A nanobody against the methyltransferase UbiE

An aspartate stands in a surface loop of our target, the bacterial methyltransferase UbiE, offering its charge and its backbone to a partner. Beside it lie a tyrosine and a proline, and beyond them strands studded with charged side chains. Every structure and every effect on binding that I describe is predicted by computer, not measured.

The target: MQSEDKEWIEYRERFSEVYDDANYSSPLQSSVMRASHKLVEKAYDECTNFSRILEIGAGTGEHLPYVRHRFDEYILSDPDQKTLEVARNKLAGMHAGKLRFVAQTGSKLDYPEHTFDRLVATHVLEHIYHPHLVLKEWLRVLKPAGVLSILIPTDPGLAWRLGRHLGPRRNALAQGIPYDYIMAREHVNPCNNLVALLRHYFPDAKEAWWPFPVPSIDLNLFFAFHAVVKKRGVGQ

The starting nanobody: QVQLVESGGGLVQVGGSLRLSCVVSGSIDSPNTMGWYRQAPGKRREMVADITSRGSTDYAGSVKGRFTISRDNAKKTSYLQMNNVKPEDTGVYYCRLLDRDEYWGQGTQVTVSS

Structure prediction before any mutation:
């Protein structure tokens, strides 16, 4: 019903405001979220140049400040135009003329094949109903030898569930936001399924886990993944 | 091969308007991004505006609200409508096409006079 969709939209908007504030303003939660961005960017330092980069699900632009490598053009992409305007204002004056902001979905990209040297998606793939089709689309726009960098939470692992109960869930419930309902509609892919999918398509990819270096979904909060495109087939 | 041809440059008075066009010839991939860049004497080339095949636009802060980019996909043409021009808008304006590769036009001079 349309009224149920209005309630969902209101909750999602309220949660989005609380999520960004809680995760990047709170000392503990902001430290954990900073660690996720640093984990992704550990793989590449200032000695590396990626000429053209696409960030899927850029949101309010929280990832870009952690990028250490050099680039000539960085495209921040998100389906929400208002969220991109926040990113534009937040990132104003950074990287003099190299940033672009494009409203689009991550499932159908407005670029031909072989356009980008790197594609970055943090906290995106867990929300995607058909991750195998989206990965095919992301692979399509990457150049040969291009890099796919993905970060996902280890939800529903033990450490993730515990951290959620002690932080974001508690904060949302205190503000009358039905956290469990929102998460049920937002997090449609469990980490173990996404890891299996990524390893299937990119068996030689580089993996990283945080906070512990062991490959345990239950002990960790984040999983980072870096695959170099070698023209391997991705299923239809 | 792919060629980009700009037109519409010239002399314009402060506060006036000018419309630039860029026609792309040759076989190009779809989707793609069309854009306009400019270079003032002694300065680096800077982005002015971009537009994707589906019409998503991005503007430099210095031109937002004054310039409008548009495109006609059937004619493979992009347009830059420059309104309320200022002396700092003076420079060579280059058309850019990004499909699989990056292509540039030869540039068209825009001069804003007092």
């Amino acid at each position: 019903m349309q009224s149920e969709d209005k309630e969902w939209i209101e909750y999602r908007e309220r949660f989005s405001e609380v999520y960004d504030d809680a995760n990047y303003s709170s000392p503990l939660q902001s430290s954990v979220m900073r660690a996720s961005h640093k984990l992704v960017e550990k793989a590449y330092d200032e000695c590396t140049n990626f000429s053209r980069i696409l960030e899927i699900g850029a949101g309010t632009g929280e990832h870009l400040p952690y990028v250490r490598h050099r680039f000539d053009e960085y495209i921040l992409s998100d389906p929400d135009q208002k969220t991109l305007e926040v990113a534009r204002n937040k990132l104003a004056g950074m990287h003099a003329g190299k940033l672009r902001f494009v409203a689009q979905t991550g499932s159908k990209l407005d670029y031909p094949e072989h356009t980008f040297d790197r594609l970055v998606a943090t906290h995106v793939l867990e929300h995607i109903y058909h991750p195998h089709l989206v990965l095919k689309e992301w692979l399509r726009v990457l150049k040969p030898a291009g890099v796919l960098s993905i970060l996902i939470p280890t939800d529903p692992g033990l450490a993730w569930r515990l951290g959620r109960h002690l932080g974001p869930r508690r904060n949302a419930l205190a503000q009358g936001i039905p956290y469990d309902y929102i998460m049920a509609r937002e997090h449609v892919n469990p980490c173990n399924n996404l890891v299996a999918l990524l390893r299937h398509y990119f068996p030689d990819a580089k993996e990283a886990w945080w906070p512990f270096p062991v490959p345990s979904i239950d002990l960790n909060l984040f999983f980072a993944f870096h695959a170099v495109v070698k023209k391997r087939g991705v299923g239809q | 091969q792919v060629q980009l041809v700009e037109s519409g440059g010239g002399l314009v008075q402060v506060g006036g308007s000018l419309r630039l066009s860029c026609v792309v010839s040759g076989s190009i991939d779809s989707p793609n991004t069309m854009g306009w860049y400019r270079q003032a004497p002694g300065k680096r080339r800077e982005m002015v505006a971009d537009i994707t095949s589906r019409g998503s636009t991005d503007y430099a802060g210095s031109v937002k609200g004054r310039f409008t980019i548009s495109r006609d996909n059937a004619k493979k043409t992009s347009y830059l409508q420059m309104n309320n021009v200022k002396p700092e808008d003076t420079g060579v304006y280059y058309c850019r096409l990004l499909d699989r590769d990056e292509y540039w036009g030869q540039g068209t001079q825009v001069t804003v006079s007092s």

I number each chain sequentially, without an antibody scheme. Changed residues always belong to the binder, and the partners they touch to the target. Each design is built from the best so far, the parent.

Design 1 combines D50E, S56Y, R100F and E102D. In the parent, D50 pairs with target R100, S56 hydrogen-bonds to the A103 backbone, the binder's R100 pairs with E113, and E102 with R52. In silico, affinity falls sharply. No reliable pose emerges, perhaps because several polar links are disturbed together.

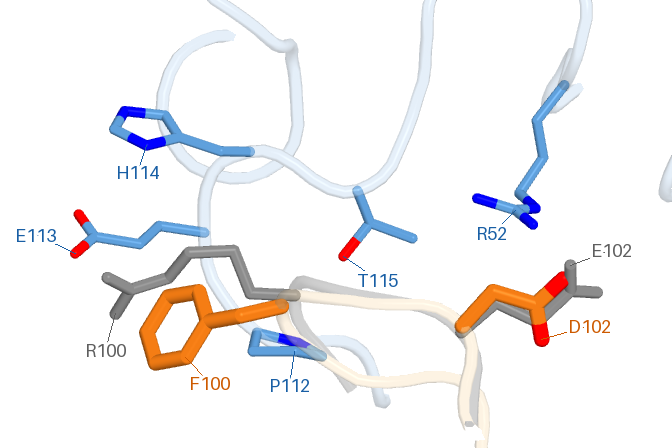
R100F and E102D overlaid on the parent's pose near R52 and E113, with old side chains gray, new ones orange and target residues blue. Dashes in these pictures mark polar contacts in a single prediction; the text counts only contacts that most of the models share.

Design 2 makes P31V, R54K, L98D and D99G. P31 rests on D110 and Y111, R54 forms a salt bridge with D110, L98 leans on R52, and D99 grazes P112. The model suggests much looser binding and cannot place the nanobody confidently. Lysine may lack arginine's hydrogen-bonding reach, though it is only one suspect.

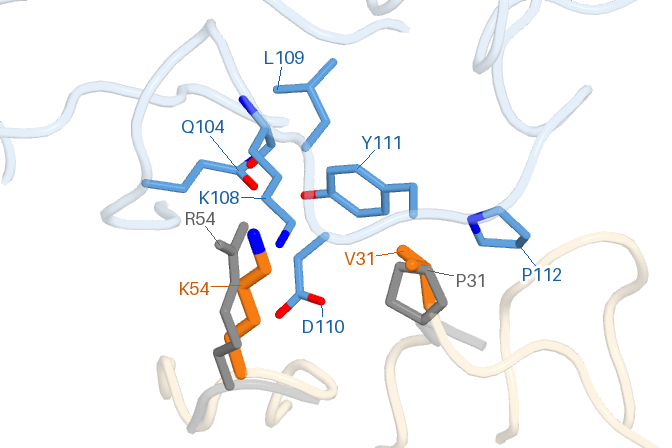
R54K and P31V overlaid on the parent's pose near D110 and Y111.

Design 3 brings D29S, S53G, S56A and E102D. D29 touches P112, S53 bonds to D110 through its backbone, S56 bonds to A103, and E102 pairs with R52. Should these changes be made, recognition is expected to improve, so this becomes the parent. S29, G53 and D102 keep the old contacts, A56 gives up its hydrogen bond, and the binder's R100 gains P112. Smaller side chains may let the loops settle, but I cannot credit any one.

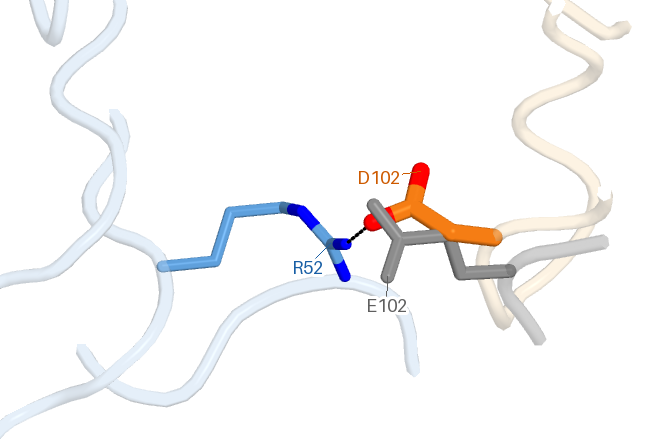
E102D beside target R52.

Design 4 tries T52S, D58P and R100Y. T52 hydrogen-bonds to D110, D58 holds R88 and the F101 backbone, and the binder's R100 pairs with E113. I read the prediction as a heavy loss for binding. The pose is uncertain, plausibly because proline and tyrosine cannot replace those salt bridges.

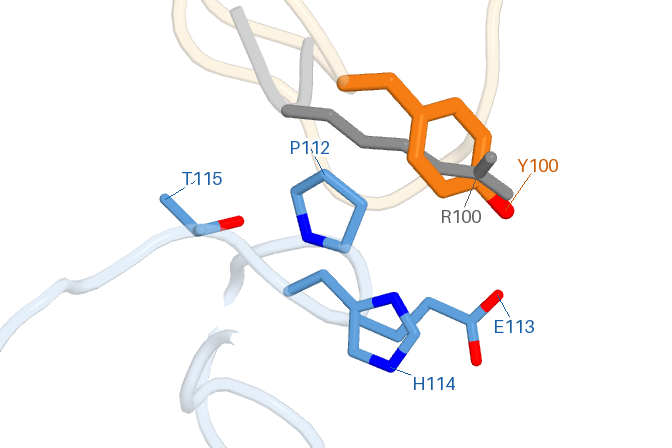
R100Y overlaid on the parent's pose near P112 and E113.

Design 5 carries D50S, Y59L and D99Q. D50 pairs with target R100, while Y59 and D99 only brush R88 and P112. Computed affinity drops far below the parent's. There is no dependable complex to inspect, but I suspect the missing charge at 50.

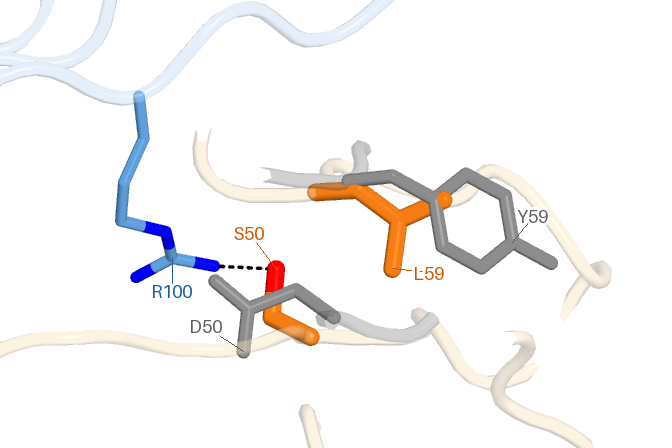
D50S and Y59L, with target R100.

Design 6 introduces T33H, T52H and R54D. T33 lies at the edge of D110 and Y111, and T52 and R54 both grip D110. Modeling points to a much weaker hold, with no settled pose. An aspartate at 54 would probably repel D110, and the histidines may crowd it.

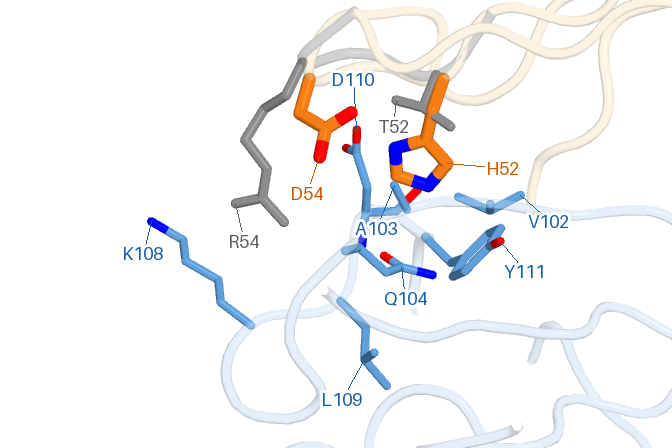
R54D and T52H overlaid on the parent's pose around D110.

Design 7 makes P31G, D50L, Y59K and L98R. P31 covers D110 and Y111, D50 pairs with target R100, Y59 skims R88, and L98 contacts R52 and T115. With these changes, predicted recognition deteriorates badly. G31 hardly reaches the target, and L50 touches R100 without balancing its charge. R98 pairs with E73 but sits near the positive R52, while binder R96 loses E73. The new salt bridge seems merely to replace an old one.

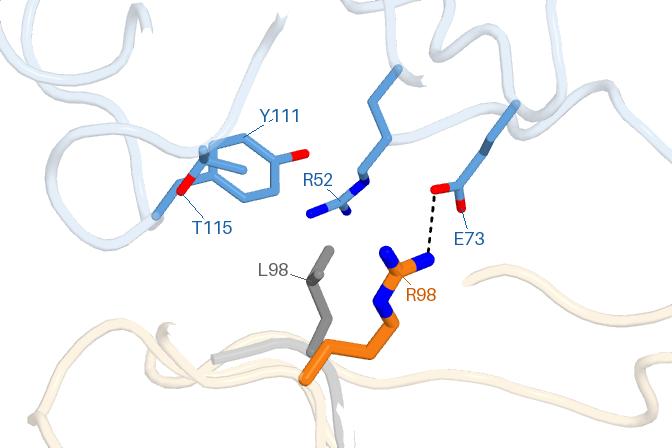
L98R among target R52, E73 and T115.

Design 8 combines S29E, R96S and L98F. S29 touches P112, R96 pairs with E73, and L98 lies against R52 and T115. As I see the calculation, binding suffers a large loss. No convincing pose appears; leaving E73 without its arginine may contribute.

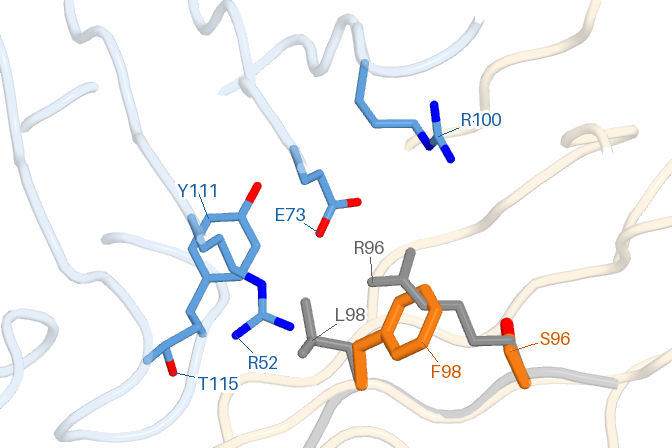
L98F and R96S overlaid on the parent's pose near R52 and E73.

Design 9 tries P31N, D99S and R100Y. P31 sits on D110 and Y111, D99 is just within reach of P112, and the binder's R100 meets P112 and E113. In silico, affinity declines steeply and the pose is unresolved. Losing the proline's packing or the arginine's charge could be responsible.

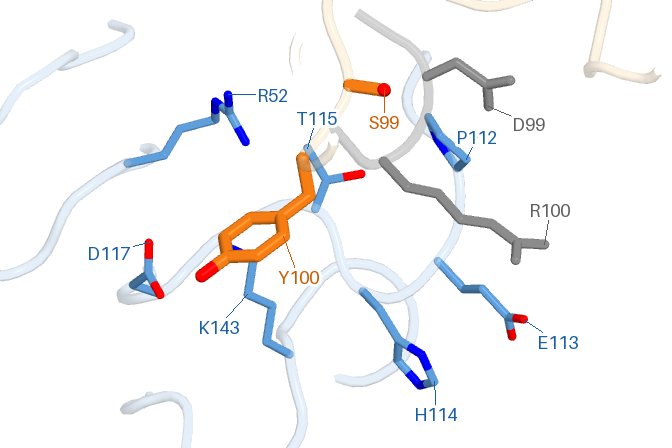
R100Y and D99S overlaid on the parent's pose near P112 and E113.

Design 10 brings T52G, R54P, R96S and R100N. T52 and R54 hold D110, R96 pairs with E73, and the binder's R100 with E113. The model suggests greatly loosened binding and offers no trustworthy arrangement. These acidic residues all lose side-chain partners, which probably adds up.

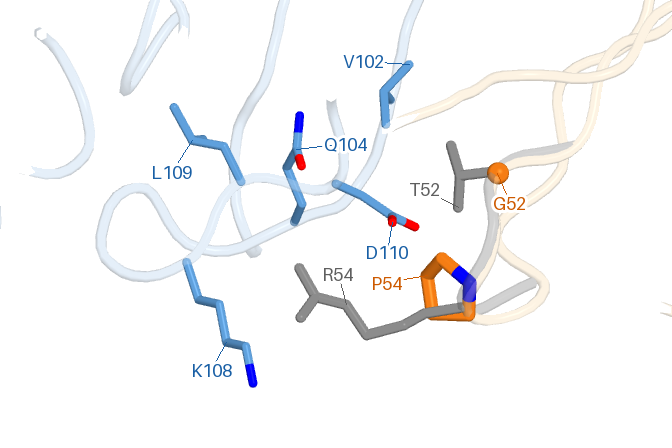
R54P and T52G overlaid on the parent's pose near K108 and D110.

Design 11 carries T52G, D58E and D102K. T52 bonds to D110, D58 to R88 and F101, and D102 to R52. Make these changes, and recognition is expected to be far poorer. The placement is unreliable, but glycine has no hydroxyl for D110, and lysine would likely repel R52.

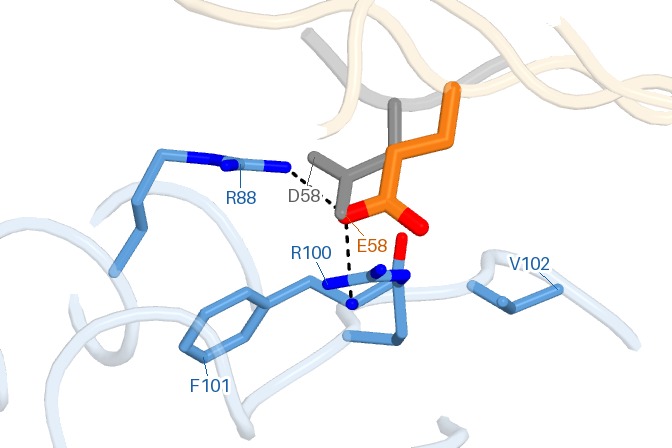
D58E near target R88 and F101.

Design 12 introduces P31R, T33V and T57Y. P31 rests on D110 and Y111, T33 barely reaches them, and T57 grazes F101. I take the prediction as a gain for binding, and this is the new parent. R31 pairs with E137, bonds to the L109 backbone and packs on D110, Y111 and R140, despite positive neighbors in K108 and R140. V33 now presses on Y111, while Y57 stays peripheral. Fuller coverage around Y111 may explain the gain.

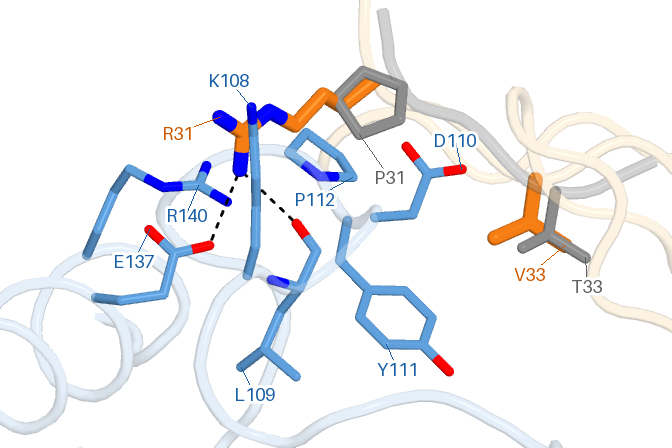
P31R and T33V near target Y111, E137 and R140.

Design 13 makes D50T, G53A and A56F. D50 pairs with target R100, G53 bonds to D110 through its backbone, and A56 skims V102 and A103. Computed affinity declines relative to the parent. A53 keeps the backbone bond and F56 gains Q104 and D110, but T50 has no lasting contact. The added packing apparently does not repay the lost salt bridge.

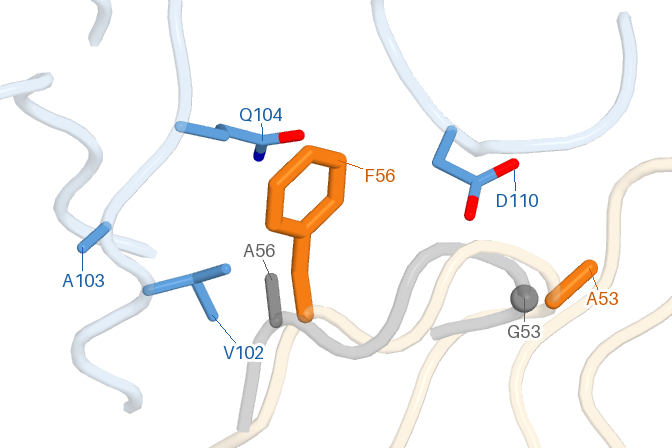
A56F and G53A near target Q104 and D110.

Design 14 combines R31Y, V33K, D58V and R96K. R31 and V33 cover Y111, with R31 also reaching E137; D58 pairs with R88, and R96 with E73. The model indicates far looser binding, without a credible pose. Removing salt bridges while putting a charge beside Y111 may be too much.

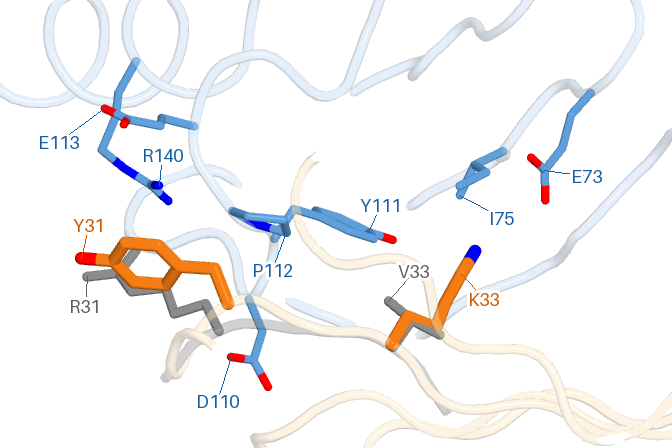
R31Y and V33K overlaid on the parent's pose around Y111.

Design 15 tries R31L, Y57V and Y59R. R31 pairs with E137 near K108 and R140, Y57 brushes F101 and V102, and Y59 bonds to R88 through its backbone. With these changes, predicted recognition improves, and we carry them forward. L31 lies on Y111 and P112, V57 remains marginal, and R59 keeps the backbone bond. Leucine gives up E137 but escapes the like charges and suits those rings, a plausible reason that this design does not isolate.

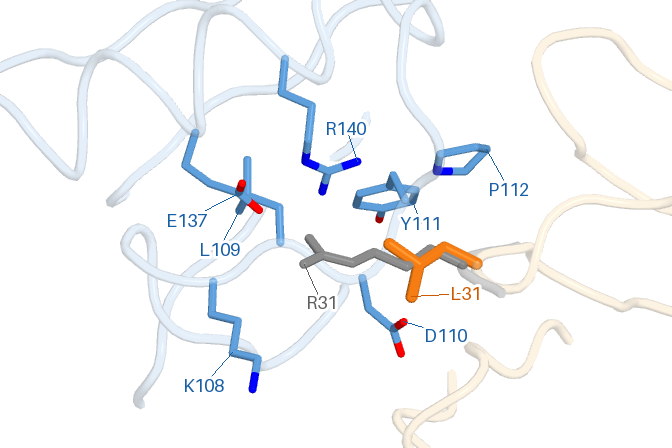
R31L near target Y111, P112 and R140.

Design 16 brings L31M, T52R and V57N. L31 covers Y111 and P112, T52 bonds to D110, and V57 grazes F101. To my eye, the prediction is a major loss for binding. No firm pose results; arginine complements D110 in charge but may be too large here.

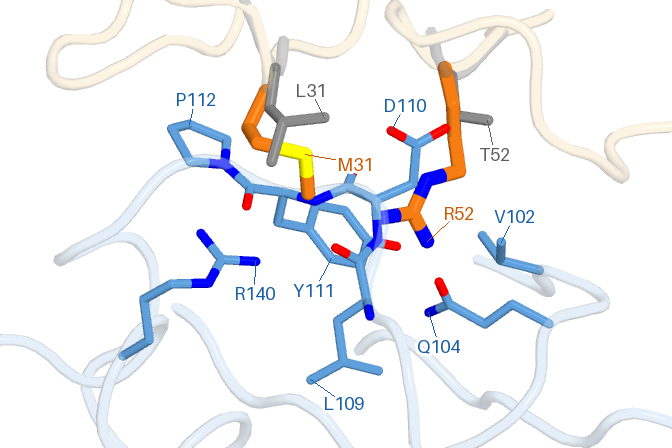
T52R and L31M overlaid on the parent's pose near D110 and Y111.

Design 17 carries S29Y, N32W, D50E and R100N. S29 and N32 skirt P112, D50 pairs with target R100, and the binder's R100 lies on P112 and E113. In silico, affinity falls a long way, and the pose is doubtful. The new rings may crowd P112, or the longer acid may misalign its salt bridge.

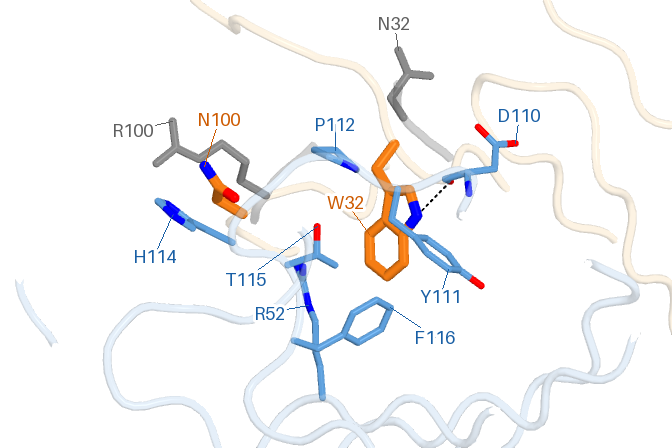
N32W and R100N near target Y111 and P112.

The best overall is design 15, with a confidently modeled interface and far better predicted binding than the start. It carries D29S, P31L, T33V, S53G, S56A, T57V, Y59R and E102D.

Its sequence: QVQLVESGGGLVQVGGSLRLSCVVSGSISSLNVMGWYRQAPGKRREMVADITGRGAVDRAGSVKGRFTISRDNAKKTSYLQMNNVKPEDTGVYYCRLLDRDDYWGQGTQVTVSS

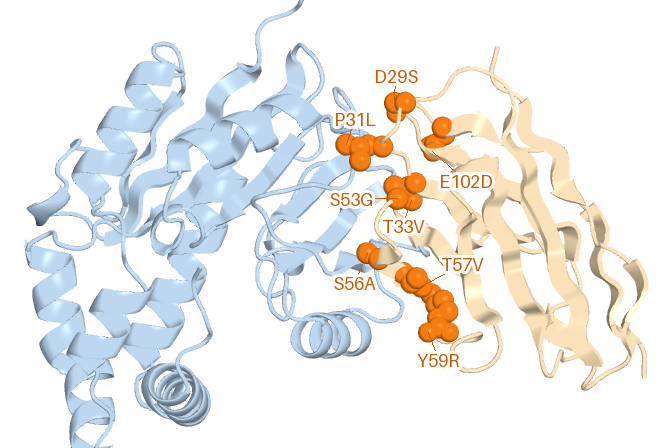
The whole final complex, target pale blue and binder pale orange, with side chains that differ from the start as orange spheres.

So what does this target want? The predictions favor holding its D110 with the binder's T52 hydroxyl, the backbone at 53 and an arginine at 54. Next door, they favor aliphatic side chains, L31 over Y111 and P112 and V33 against Y111. They also favor matched charges: binder aspartates at 50, 58 and 102 for target R100, R88 and R52, and binder R96 and K64 for E73 and E85. Framework Y37 and M47 flank target R100, while the binder's L98 covers R52 and T115 and its R100 covers P112 and E113.

The predictions argue against stripping or reversing those charges, and against bulk at 52. Every design that alters binder 50, 52, 54, 58, 96, 98 or 100 fares worse, even with a conservative substitution. Those changes always come in groups, so treat each position as one to preserve, without assuming it is individually essential.